Engineer: The target is a CHC2 zinc finger domain-containing protein from Limosilactobacillus fermentum, and the site centres on a stretch of strands and loops rich in charged residues. The binder is an antibody Fv, numbered sequentially along each chain.

Target: MVKDNNYVEQLKGMLPQYLDILGVSTKRPFKCLNPNHMDKTPSMSFDAKDGRHVHCFGCGATLDIFDLIAVNELKSPVIDGPDGKPKVEYSFSEAYNKILQVFNVDAKPILKVNINSLKMNERAN

Starting antibody: VH: QVKLVESGGGVVQPGRSLRLSCEASGFTVSKVAMHWVRQAPGKGLEWVAVIRKDRDIKYYADSVKGRFTISRDNSKNTVFMQMDSLRAEDTAVYYCHRFTITEEGASDYWGQGTLVTVSS VL: DIQMTQSPSTLSASVGDRVTITCRASQFIYDDLAWYQQKPGKAPKLLIYKIDKLQSGVPSRFSGSGSETHFTLTISSLQPDDVATYYCQEYRRTPWTFGQGTKVEIK

A model of the two together, with the target as the first chain:
Amino acid sequence: MVKDNNYVEQLKGMLPQYLDILGVSTKRPFKCLNPNHMDKTPSMSFDAKDGRHVHCFGCGATLDIFDLIAVNELKSPVIDGPDGKPKVEYSFSEAYNKILQVFNVDAKPILKVNINSLKMNERAN
Amino acid sequence: QVKLVESGGGVVQPGRSLRLSCEASGFTVSKVAMHWVRQAPGKGLEWVAVIRKDRDIKYYADSVKGRFTISRDNSKNTVFMQMDSLRAEDTAVYYCHRFTITEEGASDYWGQGTLVTVSS
Amino acid sequence: DIQMTQSPSTLSASVGDRVTITCRASQFIYDDLAWYQQKPGKAPKLLIYKIDKLQSGVPSRFSGSGSETHFTLTISSLQPDDVATYYCQEYRRTPWTFGQGTKVEIK
Repeated sequence: MVKDNNYVEQLKGMLPQYLDILGVSTKRPFKCLNPNHMDKTPSMSFDAKDGRHVHCFGCGATLDIFDLIAVNELKSPVIDGPDGKPKVEYSFSEAYNKILQVFNVDAKPILKVNINSLKMNERAN
Repeated sequence: QVKLVESGGGVVQPGRSLRLSCEASGFTVSKVAMHWVRQAPGKGLEWVAVIRKDRDIKYYADSVKGRFTISRDNSKNTVFMQMDSLRAEDTAVYYCHRFTITEEGASDYWGQGTLVTVSS
Repeated sequence: DIQMTQSPSTLSASVGDRVTITCRASQFIYDDLAWYQQKPGKAPKLLIYKIDKLQSGVPSRFSGSGSETHFTLTISSLQPDDVATYYCQEYRRTPWTFGQGTKVEIK
């Protein structure tokens, strides 16, 4: 299935909802979600400016929802890229399908899913 | 000075084995990912394998998986590729490659390549 | 696997011309894109990394641009020394993938 660039960007906007599923607050730093990084002090934070990434100032990870789905749901390995920063190794199709399962979304009409309604009613903070 | 020197290429019959070596100088092979990239005569570049710096994590192209093994001897500062069950389509120049990026820029190093010819 | 598709396969231009080579990725590769130059009988040489960062020692007439899945290499004023084959490469995930190459010639 060929995926529309705008549609993939809409799915990336669901990162706050996935972080909520993981029990992680977007309002403060949290422990790094890279399984290869055992931090004692919260080193990862949500990028409020783009709404689509988490960043770790310890290991240098920059992860979107596809990366986190791959790590947590598919158990994909995390390896260093050429720049020494963590990269998640996964099949894009598998991560895409897993996002649909996690959010209980029909793949066929995914462009018709109102992603903003999935983001509505975030917990009070 | 960073230098990569490949060796071990040659002409072999299908089904035989070869072992390629990549001797590095000017850096420590255990501290970076090291890659093999090949180029068939008159064709483009094809990535073949990597050995990662941590715990010797290894990945292979599907075309060589199960037949090729990348390894590293840190005492010799050398990366190897054992090529078993060679096929005609493995005929190529094989390059050892290092590619790393820091805040100061990229380090891109290639050896001169070693030719492997698999023919009857 | 990620596929990288280059266009054109062969390009003929005059000295001084502006030359543009395009590369499309089949999946998002973020900024993990490089461009290489290769002359016959030689190993490839890195020109551009991270889409638009010029490698040390590469002439400033080379530049890169693009985002997400569409990328370009531009030579602002083609020189005889630029006759070569050019490859894009993604380094987002293994297997790393190269484009099929673009041969640049002087007419």

Analyst: All the structures and binding changes here are computed predictions, not observations. I label antibody residues heavy or light.

Engineer: The first candidate is heavy I57Q/E104K/S107L. None of the original residues keeps steady contact with the target. What happens?

Analyst: The modelled interface improves, and this becomes the parent sequence. Heavy Q57, in CDR-H2, grazes target I79, while the two CDR-H3 positions still have no steady partner. The contacts explain little, and no single substitution can take the credit.

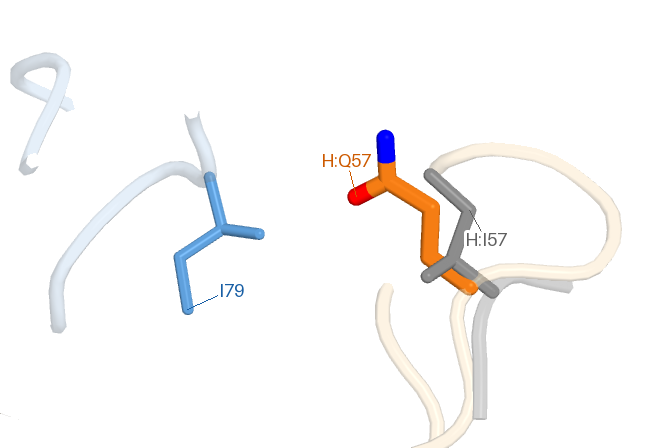
Heavy I57Q near target I79, with the old binder laid onto the new pose, the old side chain gray, the new one orange and the target residue blue. Throughout, dashed lines are the polar contacts of just the one model drawn; the discussion ignores those that don't recur across predictions.

Engineer: Light D32, in CDR-L1, forms a salt bridge with target K87. What about D32Q?

Analyst: It is expected to reduce affinity sharply, and no reliable pose emerges. Glutamine can hydrogen-bond but is neutral and longer, so the likely cost is the lost charge pairing.

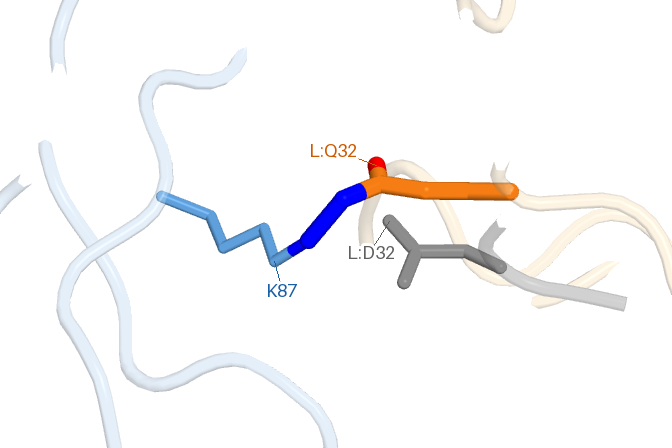
Light D32Q beside target K87.

Engineer: Next is light Y30R/Y91F/R92Y. Light Y30 hydrogen-bonds to target D64, light Y91 rests against target P82, and light R92 pairs with target D67 while lying near the similarly charged K87.

Analyst: The modelled interface deteriorates badly, leaving the antibody's placement uncertain. Losing the hydrogen bond and salt bridge could contribute, but the three effects cannot be separated here.

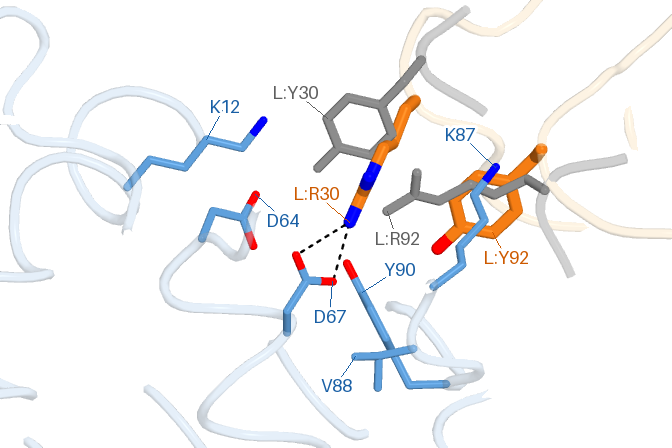
Light Y30R/R92Y with target K12, D64, D67, K87, V88 and Y90.

Engineer: And light Y30Q/Y91M/R93Q? It replaces the same two tyrosines, plus a CDR-L3 arginine lying against target E89 and Y90.

Analyst: This too is expected to reduce affinity greatly, with no dependable pose to inspect. Both triples remove light Y30 and Y91, which suggests, without proving, that at least one matters.

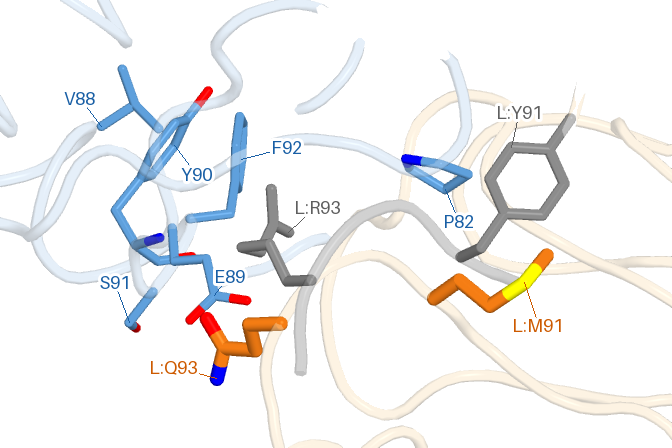
Light Y91M/R93Q with target P82, V88, E89, Y90, S91 and F92.

Engineer: Light T94 in CDR-L3 touches target E89 and hydrogen-bonds to it through both backbone and side chain. How does T94L fare?

Analyst: The modelled interface deteriorates severely and has no clear arrangement. Leucine probably hurts by replacing a hydroxyl that serves the carboxylate with nonpolar bulk.

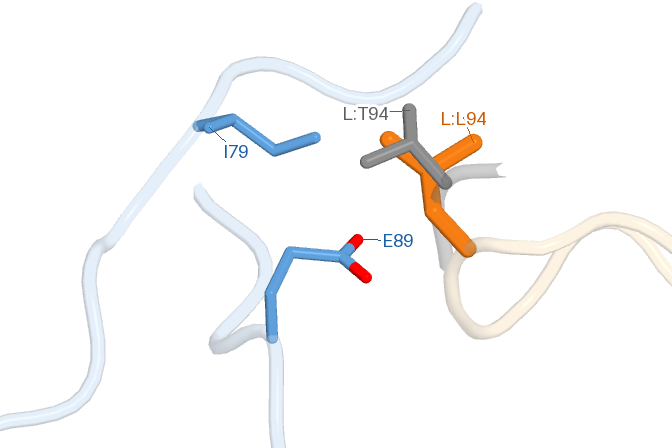
Light T94L with target I79 and E89.

Engineer: Heavy D54 in CDR-H2 sits near target D80, another negative charge. What does D54Y do?

Analyst: It is expected to enhance affinity and joins the parent sequence. Heavy Y54 leans on target N36, and its backbone hydrogen-bonds to target D80. The pose shifts: heavy R52 meets target D80, light Y30 hydrogen-bonds to target Y90, and the light Y91 backbone bonds to target K87, although light K50 loses its salt bridge to target D83. Relieved repulsion and added contact plausibly outweigh that loss.

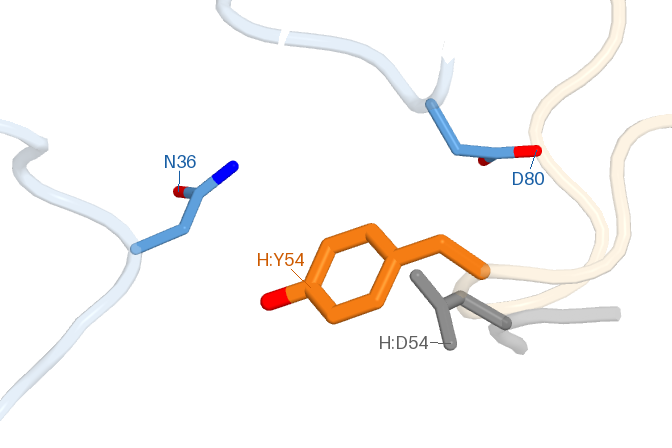
Heavy D54Y with target N36 and D80.

Engineer: Its neighbour, heavy K53, only brushes target D80 and G84. What about K53L?

Analyst: The modelled interface deteriorates steeply, with no trustworthy pose. Such faint contacts don't account for that. Perhaps the lysine's charge complements this acidic stretch even without a salt bridge.

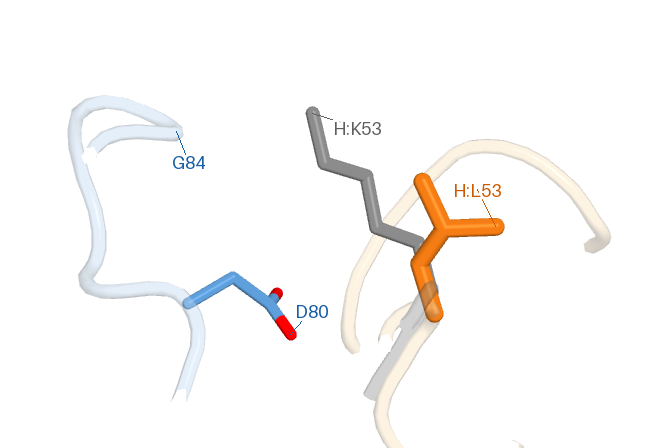
Heavy K53L laid onto the earlier design's pose, with target D80 and G84.

Engineer: Back at light T94, with its two hydrogen bonds to target E89, what does T94S give?

Analyst: The modelled interface improves, so serine is carried forward. Both bonds survive, while heavy Y59 loses contact with target I79. The hydroxyl seems to be the useful part, though the contacts don't show why dropping the methyl helps.

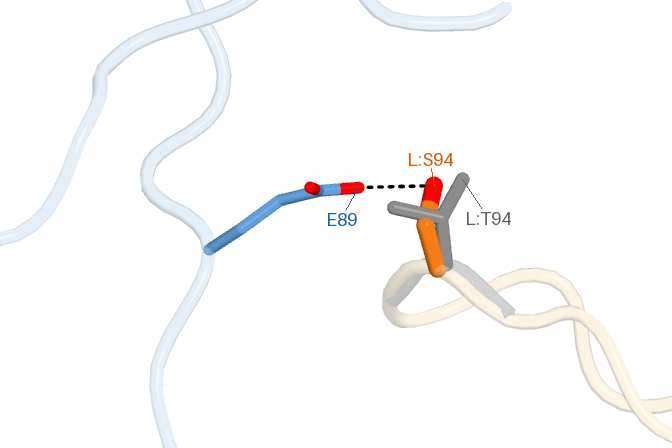
Light T94S beside target E89.

Engineer: Now heavy K53L/Y54V with light F28I. Both heavy residues make backbone hydrogen bonds to target D80, heavy Y54 also touches target N36, and light F28 lies against target K12 and F92.

Analyst: Together they are expected to reduce affinity substantially, and no convincing pose remains. Heavy K53L was already damaging alone, so this says little about the two aromatic rings.

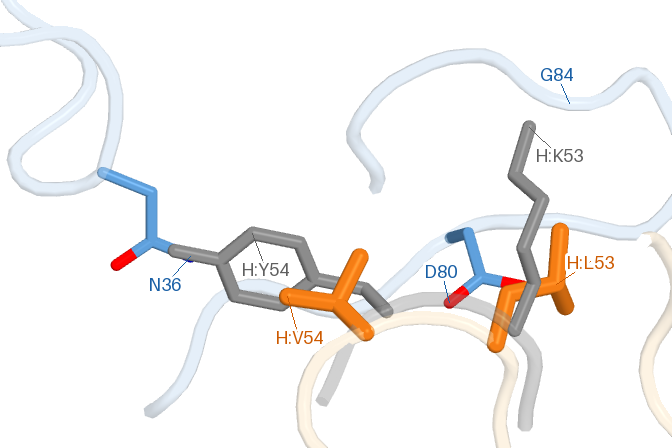
Heavy K53L/Y54V laid onto the earlier design's pose, with target N36, D80 and G84.

Engineer: What about light Y91F by itself? This CDR-L3 tyrosine contacts target P82, and its backbone bonds to target K87.

Analyst: The modelled interface deteriorates markedly, and the pose becomes uncertain. Phenylalanine could in principle keep both contacts, so they don't explain it. The hydroxyl apparently matters, which may also bear on the two earlier light-chain triples.

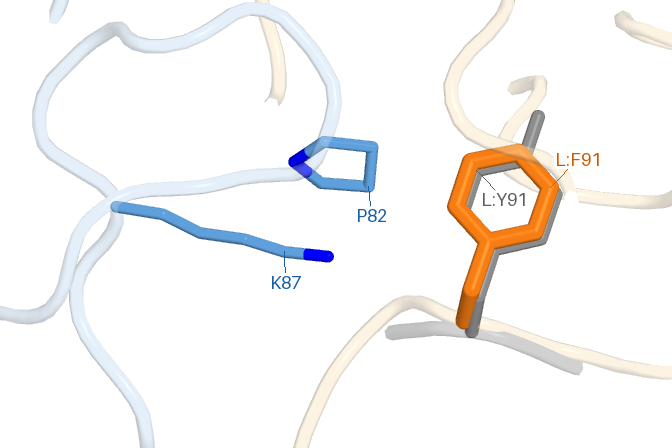
Light Y91F laid onto the earlier design's pose, with target P82 and K87.

Engineer: Another candidate combines heavy R55K and light R93I. Heavy R55 has no steady target contact. Light R93 lies along target E89, Y90 and S91 and hydrogen-bonds to that tyrosine's backbone.

Analyst: The pair is expected to enhance affinity, and both enter the parent sequence. Heavy K55 still has no steady partner, and light I93 rests on target Y90. In a shifted pose, heavy K53 presses against target D80 and bonds to the target G84 backbone, heavy Q57 settles on target I79, and light Y30 loses its bond to target D64. A closer CDR-H2 fit may be the benefit, but neither substitution is isolated.

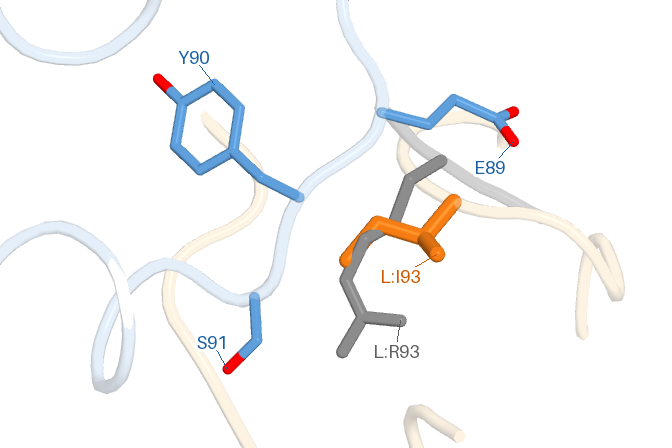
Light R93I with target E89, Y90 and S91.

Engineer: Light S94 still makes both hydrogen bonds to target E89. What happens with S94G?

Analyst: The modelled interface deteriorates greatly. Only the backbone bond remains, and heavy Q57 comes away from target I79. Since leucine and glycine both fare poorly, the missing hydroxyl is a likelier cause than size alone.

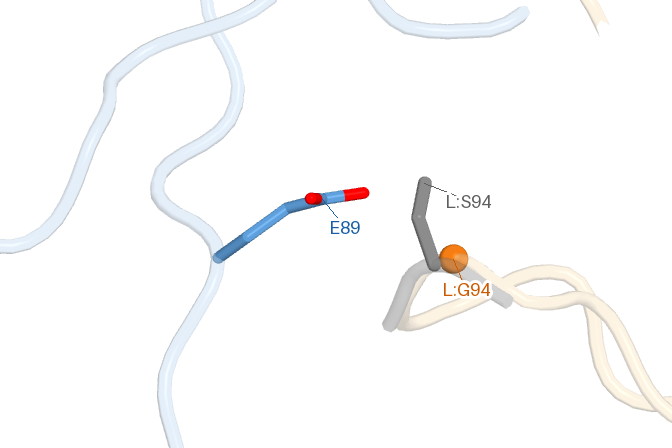
Light S94G beside target E89.

Engineer: Heavy R52 in CDR-H2 lies against target I79 and D80 and forms a salt bridge with target E89. And R52L?

Analyst: That is expected to reduce affinity strongly. Of those three partners, leucine keeps only I79, where heavy Y59 takes over contact from heavy Q57. Arginine's reach and charge probably supply what nonpolar packing cannot.

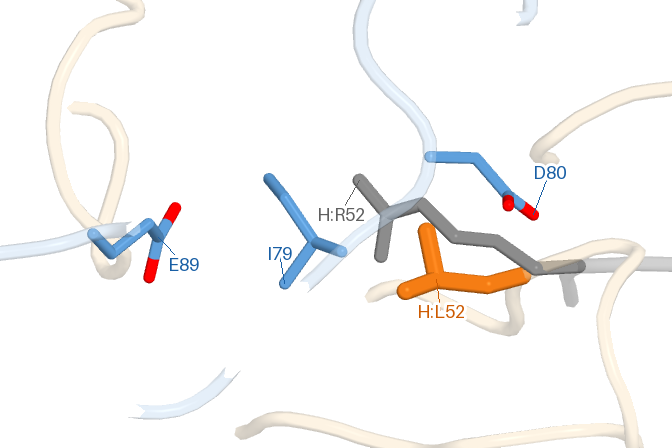
Heavy R52L with target I79, D80 and E89.

Engineer: Consider light D32T/S94V. The aspartate pairs with target K87, and the serine bonds twice to target E89.

Analyst: The modelled interface deteriorates drastically, without a credible pose. Threonine lacks the charge and valine the hydroxyl, consistent with the single substitutions at these positions, though their shares are unknown.

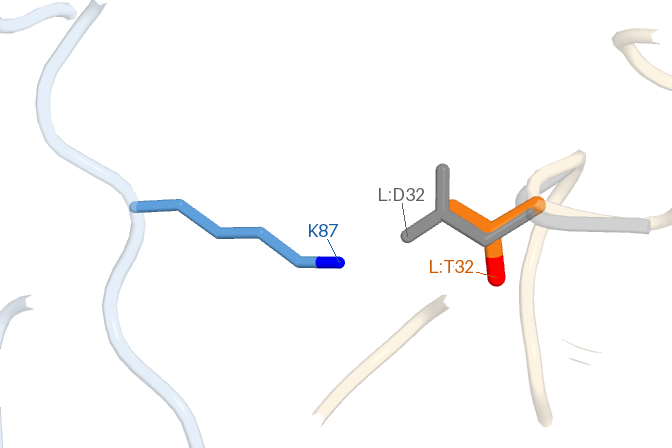
Light D32T laid onto the earlier design's pose, with target K87.

Engineer: Which design is best overall?

Analyst: The one carrying heavy D54Y/R55K/I57Q/E104K/S107L and light R93I/T94S, a set expected to enhance affinity greatly over the start. Its interface is predicted with confidence.

Final antibody: VH: QVKLVESGGGVVQPGRSLRLSCEASGFTVSKVAMHWVRQAPGKGLEWVAVIRKYKDQKYYADSVKGRFTISRDNSKNTVFMQMDSLRAEDTAVYYCHRFTITEKGALDYWGQGTLVTVSS VL: DIQMTQSPSTLSASVGDRVTITCRASQFIYDDLAWYQQKPGKAPKLLIYKIDKLQSGVPSRFSGSGSETHFTLTISSLQPDDVATYYCQEYRISPWTFGQGTKVEIK

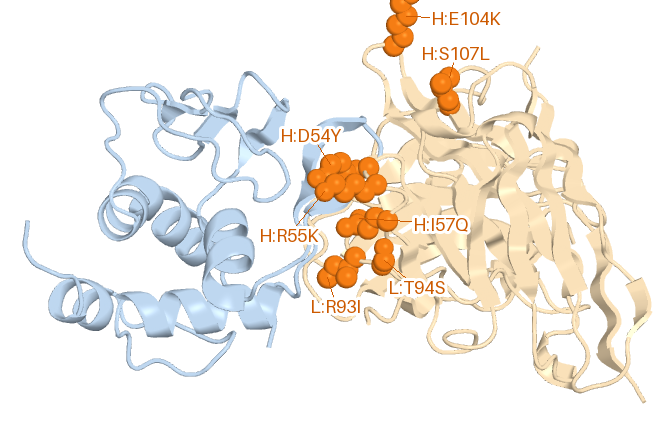
The final complex, with the target pale blue, the binder pale orange and side chains that differ from the start as orange spheres.

Engineer: So what does this target want from a binder?

Analyst: The predictions favor matched partners for its charges: an acid at light 32 for target K87, and both arginine at heavy 52 and a small hydroxyl side chain at light 94 for target E89. Near target D80 and N36, they favor lysine at heavy 53 and tyrosine at heavy 54.

Target P82 is surrounded by light Y91 and W96 and heavy F99 and I101. Only light 91 is varied among these, and tyrosine is preferred there. Isoleucine at light 93 appears compatible with target Y90.

The predictions argue against an acid at heavy 54, leucine at heavy 52 or 53, a neutral residue at light 32, and removing the hydroxyl at light 91 or 94.